The target is SLNWT_1632, a Streptomyces protein of the UPF0102 family, or possibly one domain of it. Its site is a helix flanked by loops and strands, and the binder is a 63-residue miniprotein with four helices. Every complex here is a computed model, and every outcome is a prediction rather than a measurement.

Target sequence: MTTHYSTPHAPGAARRASAANRWPTGTARRHLGSYGEDLAAQYLKESGMTILERNWRSGRTGEIDIIARDGDALVICEVKTRSAHGFQHPMAAVTPAKAQRLRQLTELWLHGNGGPPPGGVRIDLIGVCVGRNLAPVIEHAKGAA

Starting binder sequence: MSIEEKIKELYKKSGGKSIKHAAIYLFETLSNDEDRRKIKEFLYKRKDNPEVKEFLEEFKELL

The predicted pose of the binder on its target:
């Protein structure tokens, strides 16, 4: 079935058309990060890891972007998507405060999931760089925190 | 490369997870109004996809 869509009209259409070229501010940020997380998860799978959780939350404590298994190790992945416009380094990634929060969340997850694995736990950062050629670039810092 | 081809390439790079995520990602990385219009048309043509339908219903005034 072919979709046929009539366009709106009226004197106010120009203003609505201008607004229609934009999305509410929070919406854009939510959805941009979602593609970055999809790409990061795919990258981790191609690296031989198993994805255990995405966007795992514990109440108001926070969220872990990706929990993965790398052999006997548990890997807690923080995903950062950023523009190439101001690109210098991905290195402003995991602050001490964020690292501490991720460790707290990890303890909560482990409590419900059989405790620490034989290979231990590590925190990785995955940077998704966008912009220059519409070709996202992955940067993976193992043990970044 | 056309807008549609770019979206499909991004979709494949992410492991074929979400055509919507790929389209919106391209939308947010472009400043050109014509390209953004083409991306909206791309999504509208795919409104039978449940994920796309849910997104479009959330932001009906954008259509």
């Amino acid at each position: 079935m072919t979709t046929h869509y009539s366009t709106p009209h009226a004197p106010g259409a120009a203003r609505r058309a201008s607004a229609a070229n934009r999305w509410p501010t929070g919406t854009a940020r939510r959805h941009l990060g979602s593609y970055g997380e999809d790409l990061a998860a795919q990258y981790l799978k191609e690296s031989g890891m198993t994805i255990l959780e995405r966007n795992w939350r514990s109440g108001r404590t926070g969220e872990i972007d990706i929990i993965a298994r790398d052999g006997d190790a548990l890997v807690i992945c923080e995903v950062k998507t950023r523009s190439a416009h101001g690109f210098q380094h991905p290195m402003a990634a995991v602050t001490p405060a964020k690292a501490q929060r991720l460790r707290q969340l990890t303890e909560l997850w482990l409590h419900g999931n059989g405790g620490p694995p034989p290979g231990g736990v590590r925190i990785d950062l995955i940077g998704v760089c966008v912009g220059r050629n519409l070709a996202p670039v992955i940067e993976h810092a193992k043990g970044a925190a | 490369m056309s807008i549609e081809e770019k979206i499909k390439e991004l979709y494949k790079k992410s492991g074929g997870k979400s055509i919507k995520h790929a389209a919106i990602y391209l939308f947010e990385t472009l400043s050109n109004d014509e390209d953004r219009r083409k991306i909206k048309e791309f999504l509208y043509k795919r409104k039978d996809n449940p994920e796309v339908k849910e997104f479009l219903e959330e932001f009906k005034e954008l259509l």

Each step alters the template, meaning the best design so far. Substitutions always refer to the binder.

We begin with F55H. In helix 4, binder F55 rests against target W23 and H31. Does the substitution give the target a stronger partner than the template?

Prediction: No, a much weaker one, and the template stays. The variant cannot be placed reliably on the target. Histidine is smaller and more polar than phenylalanine, so it probably makes a poor substitute beside these two rings.

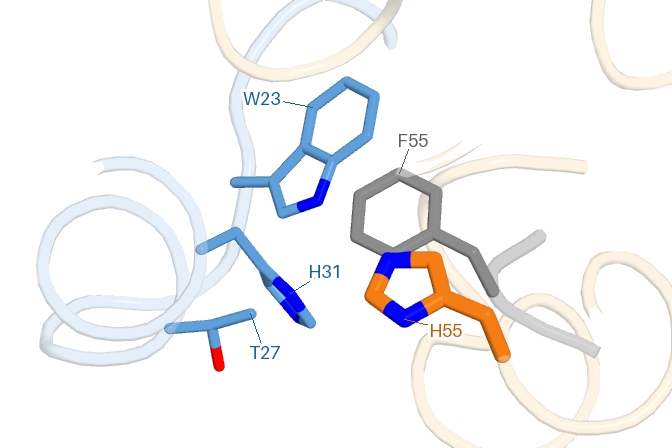
F55H beside target W23, T27 and H31, with the old side chain gray, the new one orange and target residues blue. Throughout, dashed lines are the polar contacts of just the one model drawn; a bond that most other predictions lack is treated as absent in the text.

Next come T29V and R37E. Binder T29, in helix 2, grazes target V130, and R37, in helix 3, grazes target N21. Tighter or looser binding?

Prediction: Looser, so neither is kept. V29 meets target G131, while E37 has no lasting partner. Binder K20 and H21 gain contact with target H31, but H21 loses its packing against target D38. These shifts do not reveal which substitution is responsible.

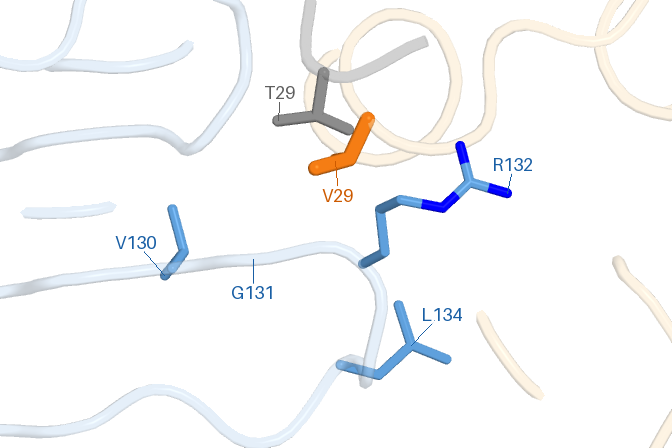
T29V near target V130, G131, R132 and L134.

Now combine I24V, R37E and F59M. Binder I24, in helix 2, touches target W23 and H31; R37 skims target N21; and F59, in helix 4, lies against target P24 and T27. What would you expect this to do to binding?

Prediction: Probably strengthen it, and all three enter the template. V24 draws back from its partners, E37 settles against target N21, and M59 reaches target W23. Binder K20 gains a hydrogen bond to target H31. Flexible methionine may suit the tryptophan's face, though no single substitution can claim the gain.

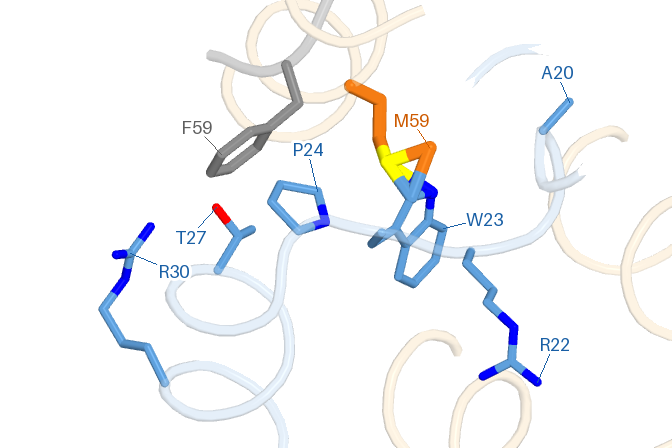
F59M near target W23, P24, T27 and R30.

Consider K40F. In helix 3, binder K40 donates a hydrogen bond to the backbone of target A20. Is binding better afterward, or not?

Prediction: Not; it is far worse, and K40 stays. No dependable complex emerges. A phenyl ring cannot donate that hydrogen bond, which may be needed to hold this target loop.

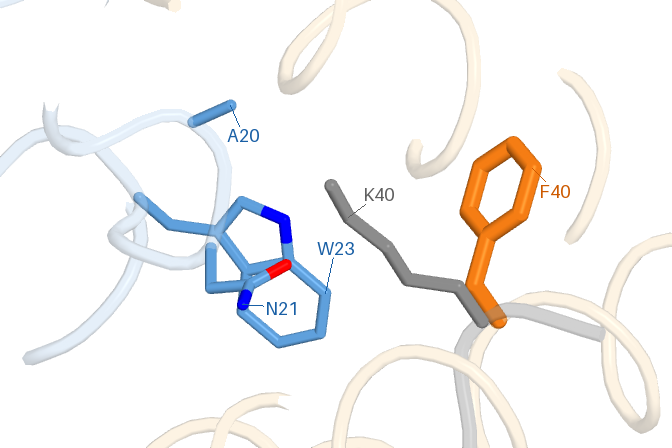
K40F, overlaid on the template's pose, near target A20, N21 and W23.

The next step joins K20E, E28Y and K40R. In helix 2, binder K20 hydrogen-bonds to target H31 and E28 touches target A28, while K40 holds the target A20 backbone. True or false: this variant binds less tightly than the template.

Prediction: True, far less tightly, so it is dropped. Its position on the target is uncertain. The charge reversal, the added ring or arginine's broader tip could each be the cause.

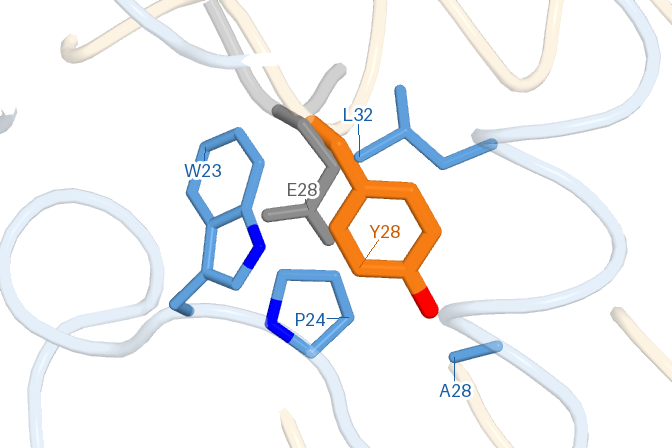
E28Y near target W23, P24, A28 and L32.

Take L10W. In helix 1, binder L10 sits against target Y35 and L134, and also makes a backbone hydrogen bond with Y35. Would you keep this variant or drop it?

Prediction: Drop it; binding suffers badly. The model finds no convincing arrangement. Tryptophan is hydrophobic like leucine, but its rigid double ring is probably too large for this space.

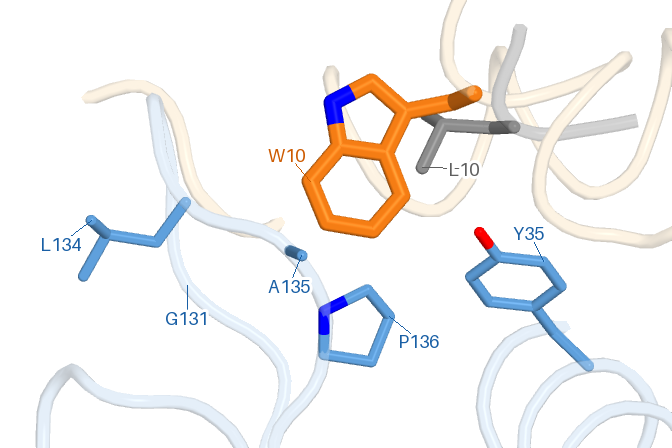
L10W near target Y35, L134 and P136.

Turn to K17S. Binder K17, in the loop after helix 1, touches target D38 and lies close to the like charge of target R54. Does serine give the target a stronger partner?

Prediction: No, an equivalent one, and the template keeps K17. S17 touches and hydrogen-bonds to target D38, while binder S14 loses target L39. The new bond and the relief from repulsion may simply offset the loss of that contact and of a positive charge near D38.

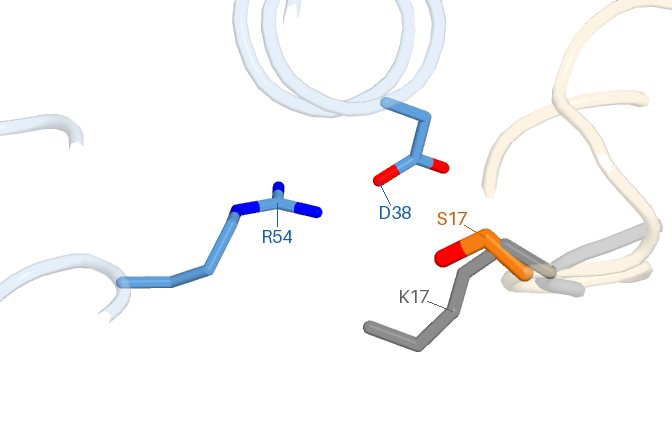
K17S with target D38 and R54.

Now try E58D. In helix 4, binder E58 forms a salt bridge with target R30. Tighter or looser binding?

Prediction: Looser, so E58 remains. D58 makes no persistent contact, and binder K13 loses target L39. Aspartate keeps the charge but is one carbon shorter, which probably leaves the arginine out of reach.

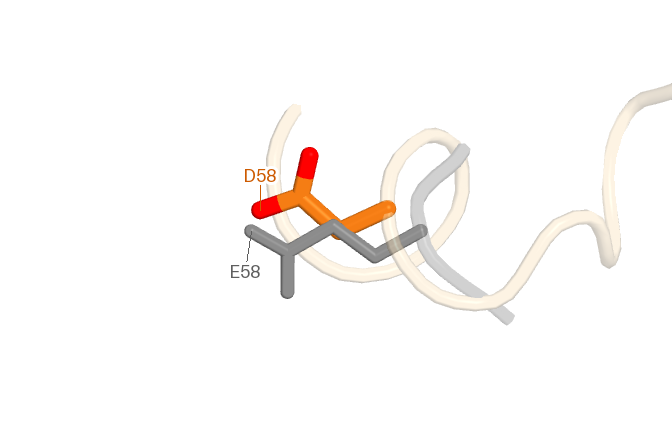
E58D, with the old binder overlaid on the new pose and no target residue close enough to draw.

G15S and Y25E come together. Binder G15, in a loop, brushes target Q42, while Y25, in helix 2, nestles among target L32, Y35 and V130. What should happen to binding, if anything?

Prediction: It probably weakens sharply, and both are discarded. The binder has no well-defined placement. Putting a charge into that hydrophobic patch is the likelier cause, although losing glycine could also strain the loop.

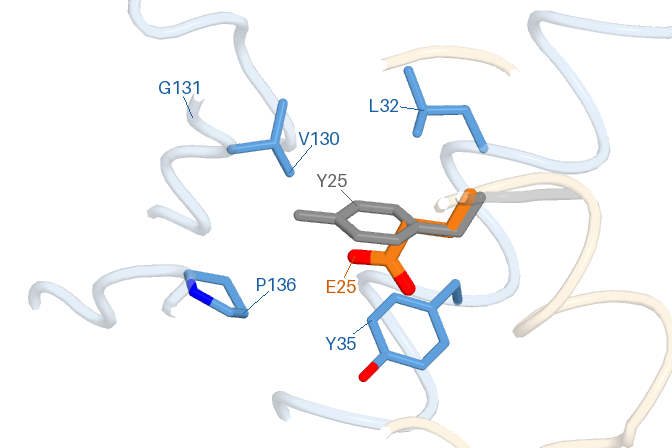
Y25E, overlaid on the template's pose, among target L32, Y35 and V130.

Y25F changes the same binder tyrosine, still among target L32, Y35 and V130, by removing only its hydroxyl. Is binding better, or not?

Prediction: Better, yes, and F25 joins the template. The ring keeps all three partners. Elsewhere, binder K40 gains a hydrogen bond to the target N21 backbone, while binder E37 loses touch with N21. The patch likely prefers a ring with no polar group to bury.

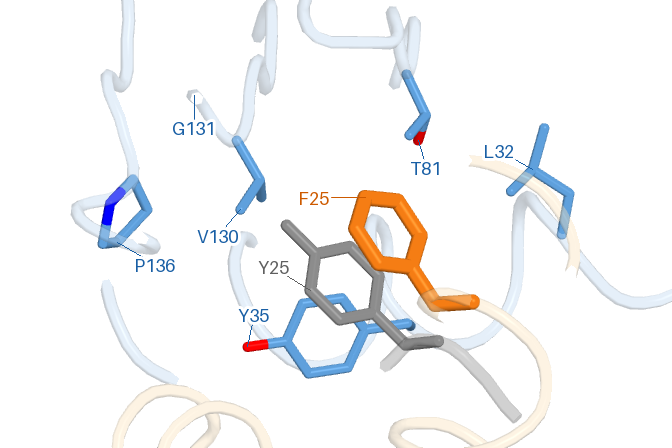
Y25F among target L32, Y35, T81 and V130.

K40F returns on this template, where binder K40 bonds to the target N21 backbone and lies along target N21, R22 and W23. True or false: the variant binds less tightly.

Prediction: True, by a wide margin, and lysine stays. Again the complex is poorly defined. Even with a tryptophan nearby, an aromatic ring apparently cannot replace lysine's slender chain and hydrogen-bonding tip.

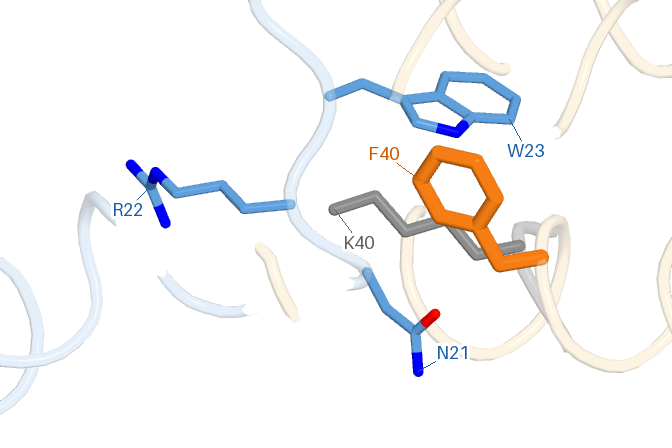
K40F, overlaid on the template's pose, near target N21, R22 and W23.

Now pair L10M with Y44T. Binder L10 touches target Y35 and L134, and Y44, in helix 3, touches and hydrogen-bonds to target N21. Keep the variant or drop it?

Prediction: Keep it; binding improves, and both enter the template. M10 preserves leucine's contacts, including the backbone hydrogen bond, while T44 has no regular partner. Binder T29 gains target S83, and binder E58 gains target T27. The binder may settle more comfortably overall, but the two contributions cannot be separated.

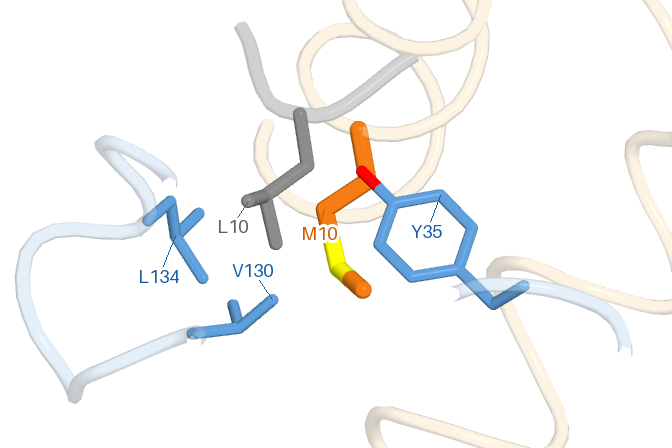
L10M beside target Y35, V130 and L134.

Next are N32T, E34D and L63T. Binder N32, in a loop, and E34, in helix 3, have no consistent target contact, while the terminal L63 touches target P24. Does this make a stronger partner?

Prediction: No, a far weaker one, and the template stands. The variant cannot be positioned with confidence. Losing leucine against the proline may matter, as may disturbing the start of helix 3, but the contacts alone do not explain so large a fall.

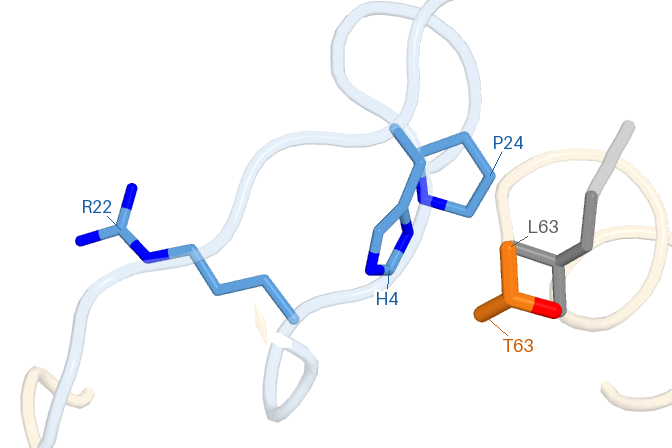
L63T, overlaid on the template's pose, near target H4, R22 and P24.

Consider M10F, F25Y and L30E. Binder M10 meets target Y35 and L134, and F25 meets target L32, Y35, T81 and V130. L30, ending helix 2, touches target G131 and R132, with a backbone hydrogen bond to the latter. Tighter or looser?

Prediction: Much looser, so none is kept. No trustworthy complex forms. Tyrosine reverses an earlier gain, though it was tolerated at the start. Phenylalanine may crowd position 10, as tryptophan seemed to, and glutamate removes a hydrophobic side chain.

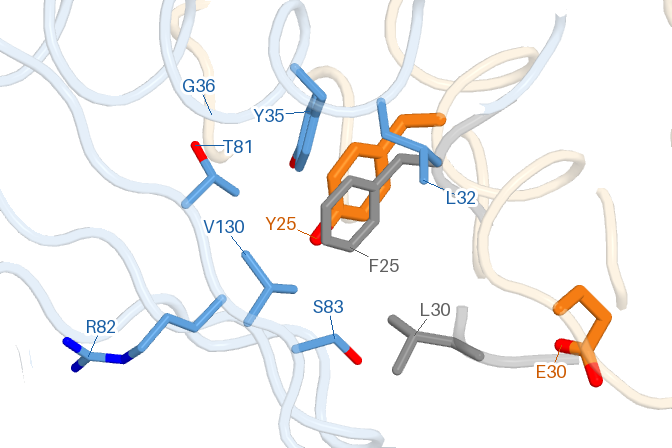
F25Y and L30E, overlaid on the template's pose, near target L32, Y35, T81, S83 and V130.

Here are V24L, E34N and M59F. Binder V24 lightly contacts target W23, A28 and H31; E34 has no stable partner; and M59 lies against target W23 and T27. What do you expect for binding?

Prediction: Probably a severe weakening, leaving the template unchanged. The binder's placement becomes unreliable. Two side chains grow near target W23 and might crowd it, yet the starting design accommodated I24 and F59, so size is an incomplete explanation.

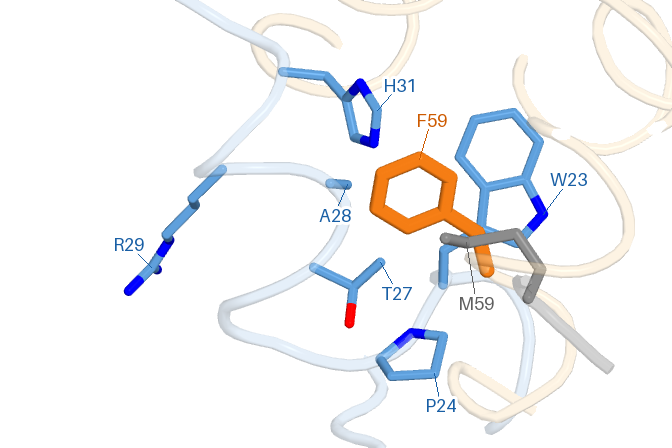
M59F, overlaid on the template's pose, near target W23, P24, T27 and H31.

Now take L30E, E37Y and K40P. Binder L30 contacts target G131 and R132, E37 just reaches target N21, and K40 bonds to the target A20 backbone while touching N21 and W23. Is binding better, or not?

Prediction: Not; it is far worse, and all three are dropped. The model settles on no clear complex. Proline removes lysine's bonding tip and could distort helix 3, though the other substitutions may contribute.

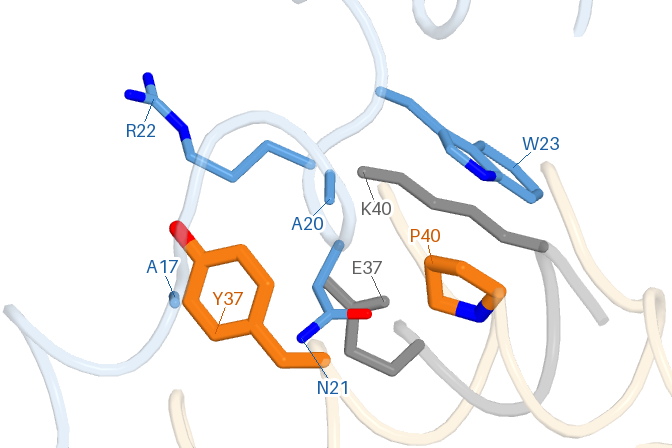
K40P and E37Y near target A20, N21, R22 and W23.

G15K, E28L and K40F form another step. Binder G15 skims target Q42, E28 rests on target A28 and L32, and K40 holds target A20, N21 and W23. True or false: this variant binds less tightly.

Prediction: True, much less tightly, and it is set aside. Its docking is uncertain. K40F alone was damaging on earlier templates, so we learn little about the other two.

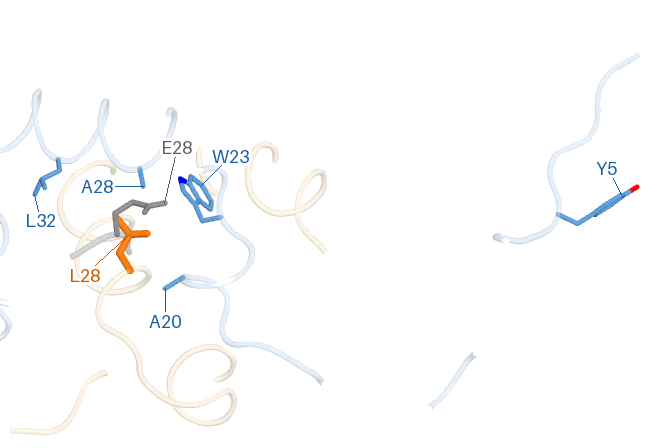
E28L near target W23, A28 and L32.

Try K40F by itself on this template, where binder K40 still bonds to the target A20 backbone and touches N21 and W23. Would you keep it or drop it?

Prediction: Drop it; binding suffers greatly, with no credible arrangement on the target. The same result on three templates suggests that this loop depends on lysine's reach and hydrogen bond.

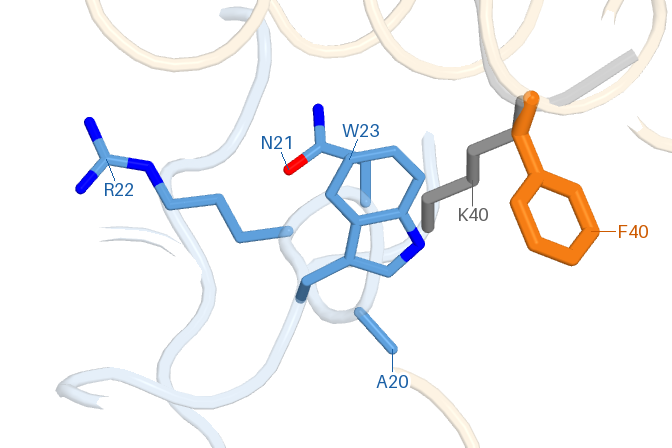
K40F, overlaid on the template's pose, near target A20, N21, R22 and W23.

The best design is the template reached with L10M and Y44T, which also carries I24V, Y25F, R37E and F59M. It is predicted to bind far better than the start, with a confidently modeled interface.

Final binder sequence: MSIEEKIKEMYKKSGGKSIKHAAVFLFETLSNDEDREKIKEFLTKRKDNPEVKEFLEEMKELL

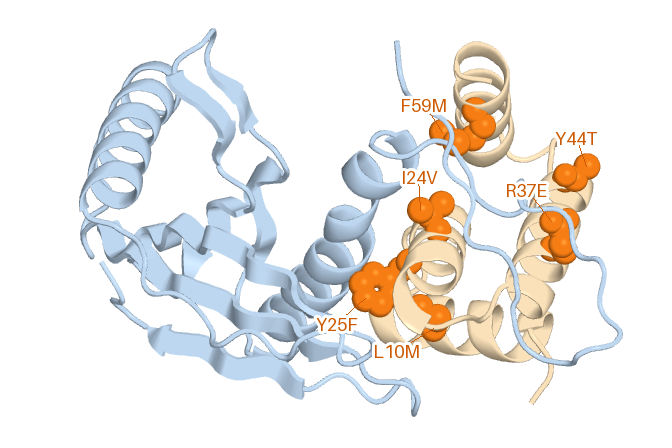
The whole final complex, with the target pale blue, the binder pale orange and side chains that differ from the start as orange spheres.

What does this target want? The predictions favor two hydrophobic contact regions. Around target L32, Y35, V130 and L134, they favor phenylalanine at binder position 25 and a nonaromatic chain, methionine or leucine, at 10. Around target W23 and H31, they favor phenylalanine at 55. The best design adds V24 and M59 there, although their benefit appears only in combination.

For polar contacts, the predictions favor lysine at binder position 40 for the target backbone at A20 and N21, and glutamate at 58 to reach target R30. Binder K20 and H21 hydrogen-bond to target H31 and D38 in the model, while position 17 accepts lysine or serine. The predictions argue against phenylalanine at 40, tryptophan at 10, histidine at 55 and a shorter acid at 58 and, less directly, against a charge at 25.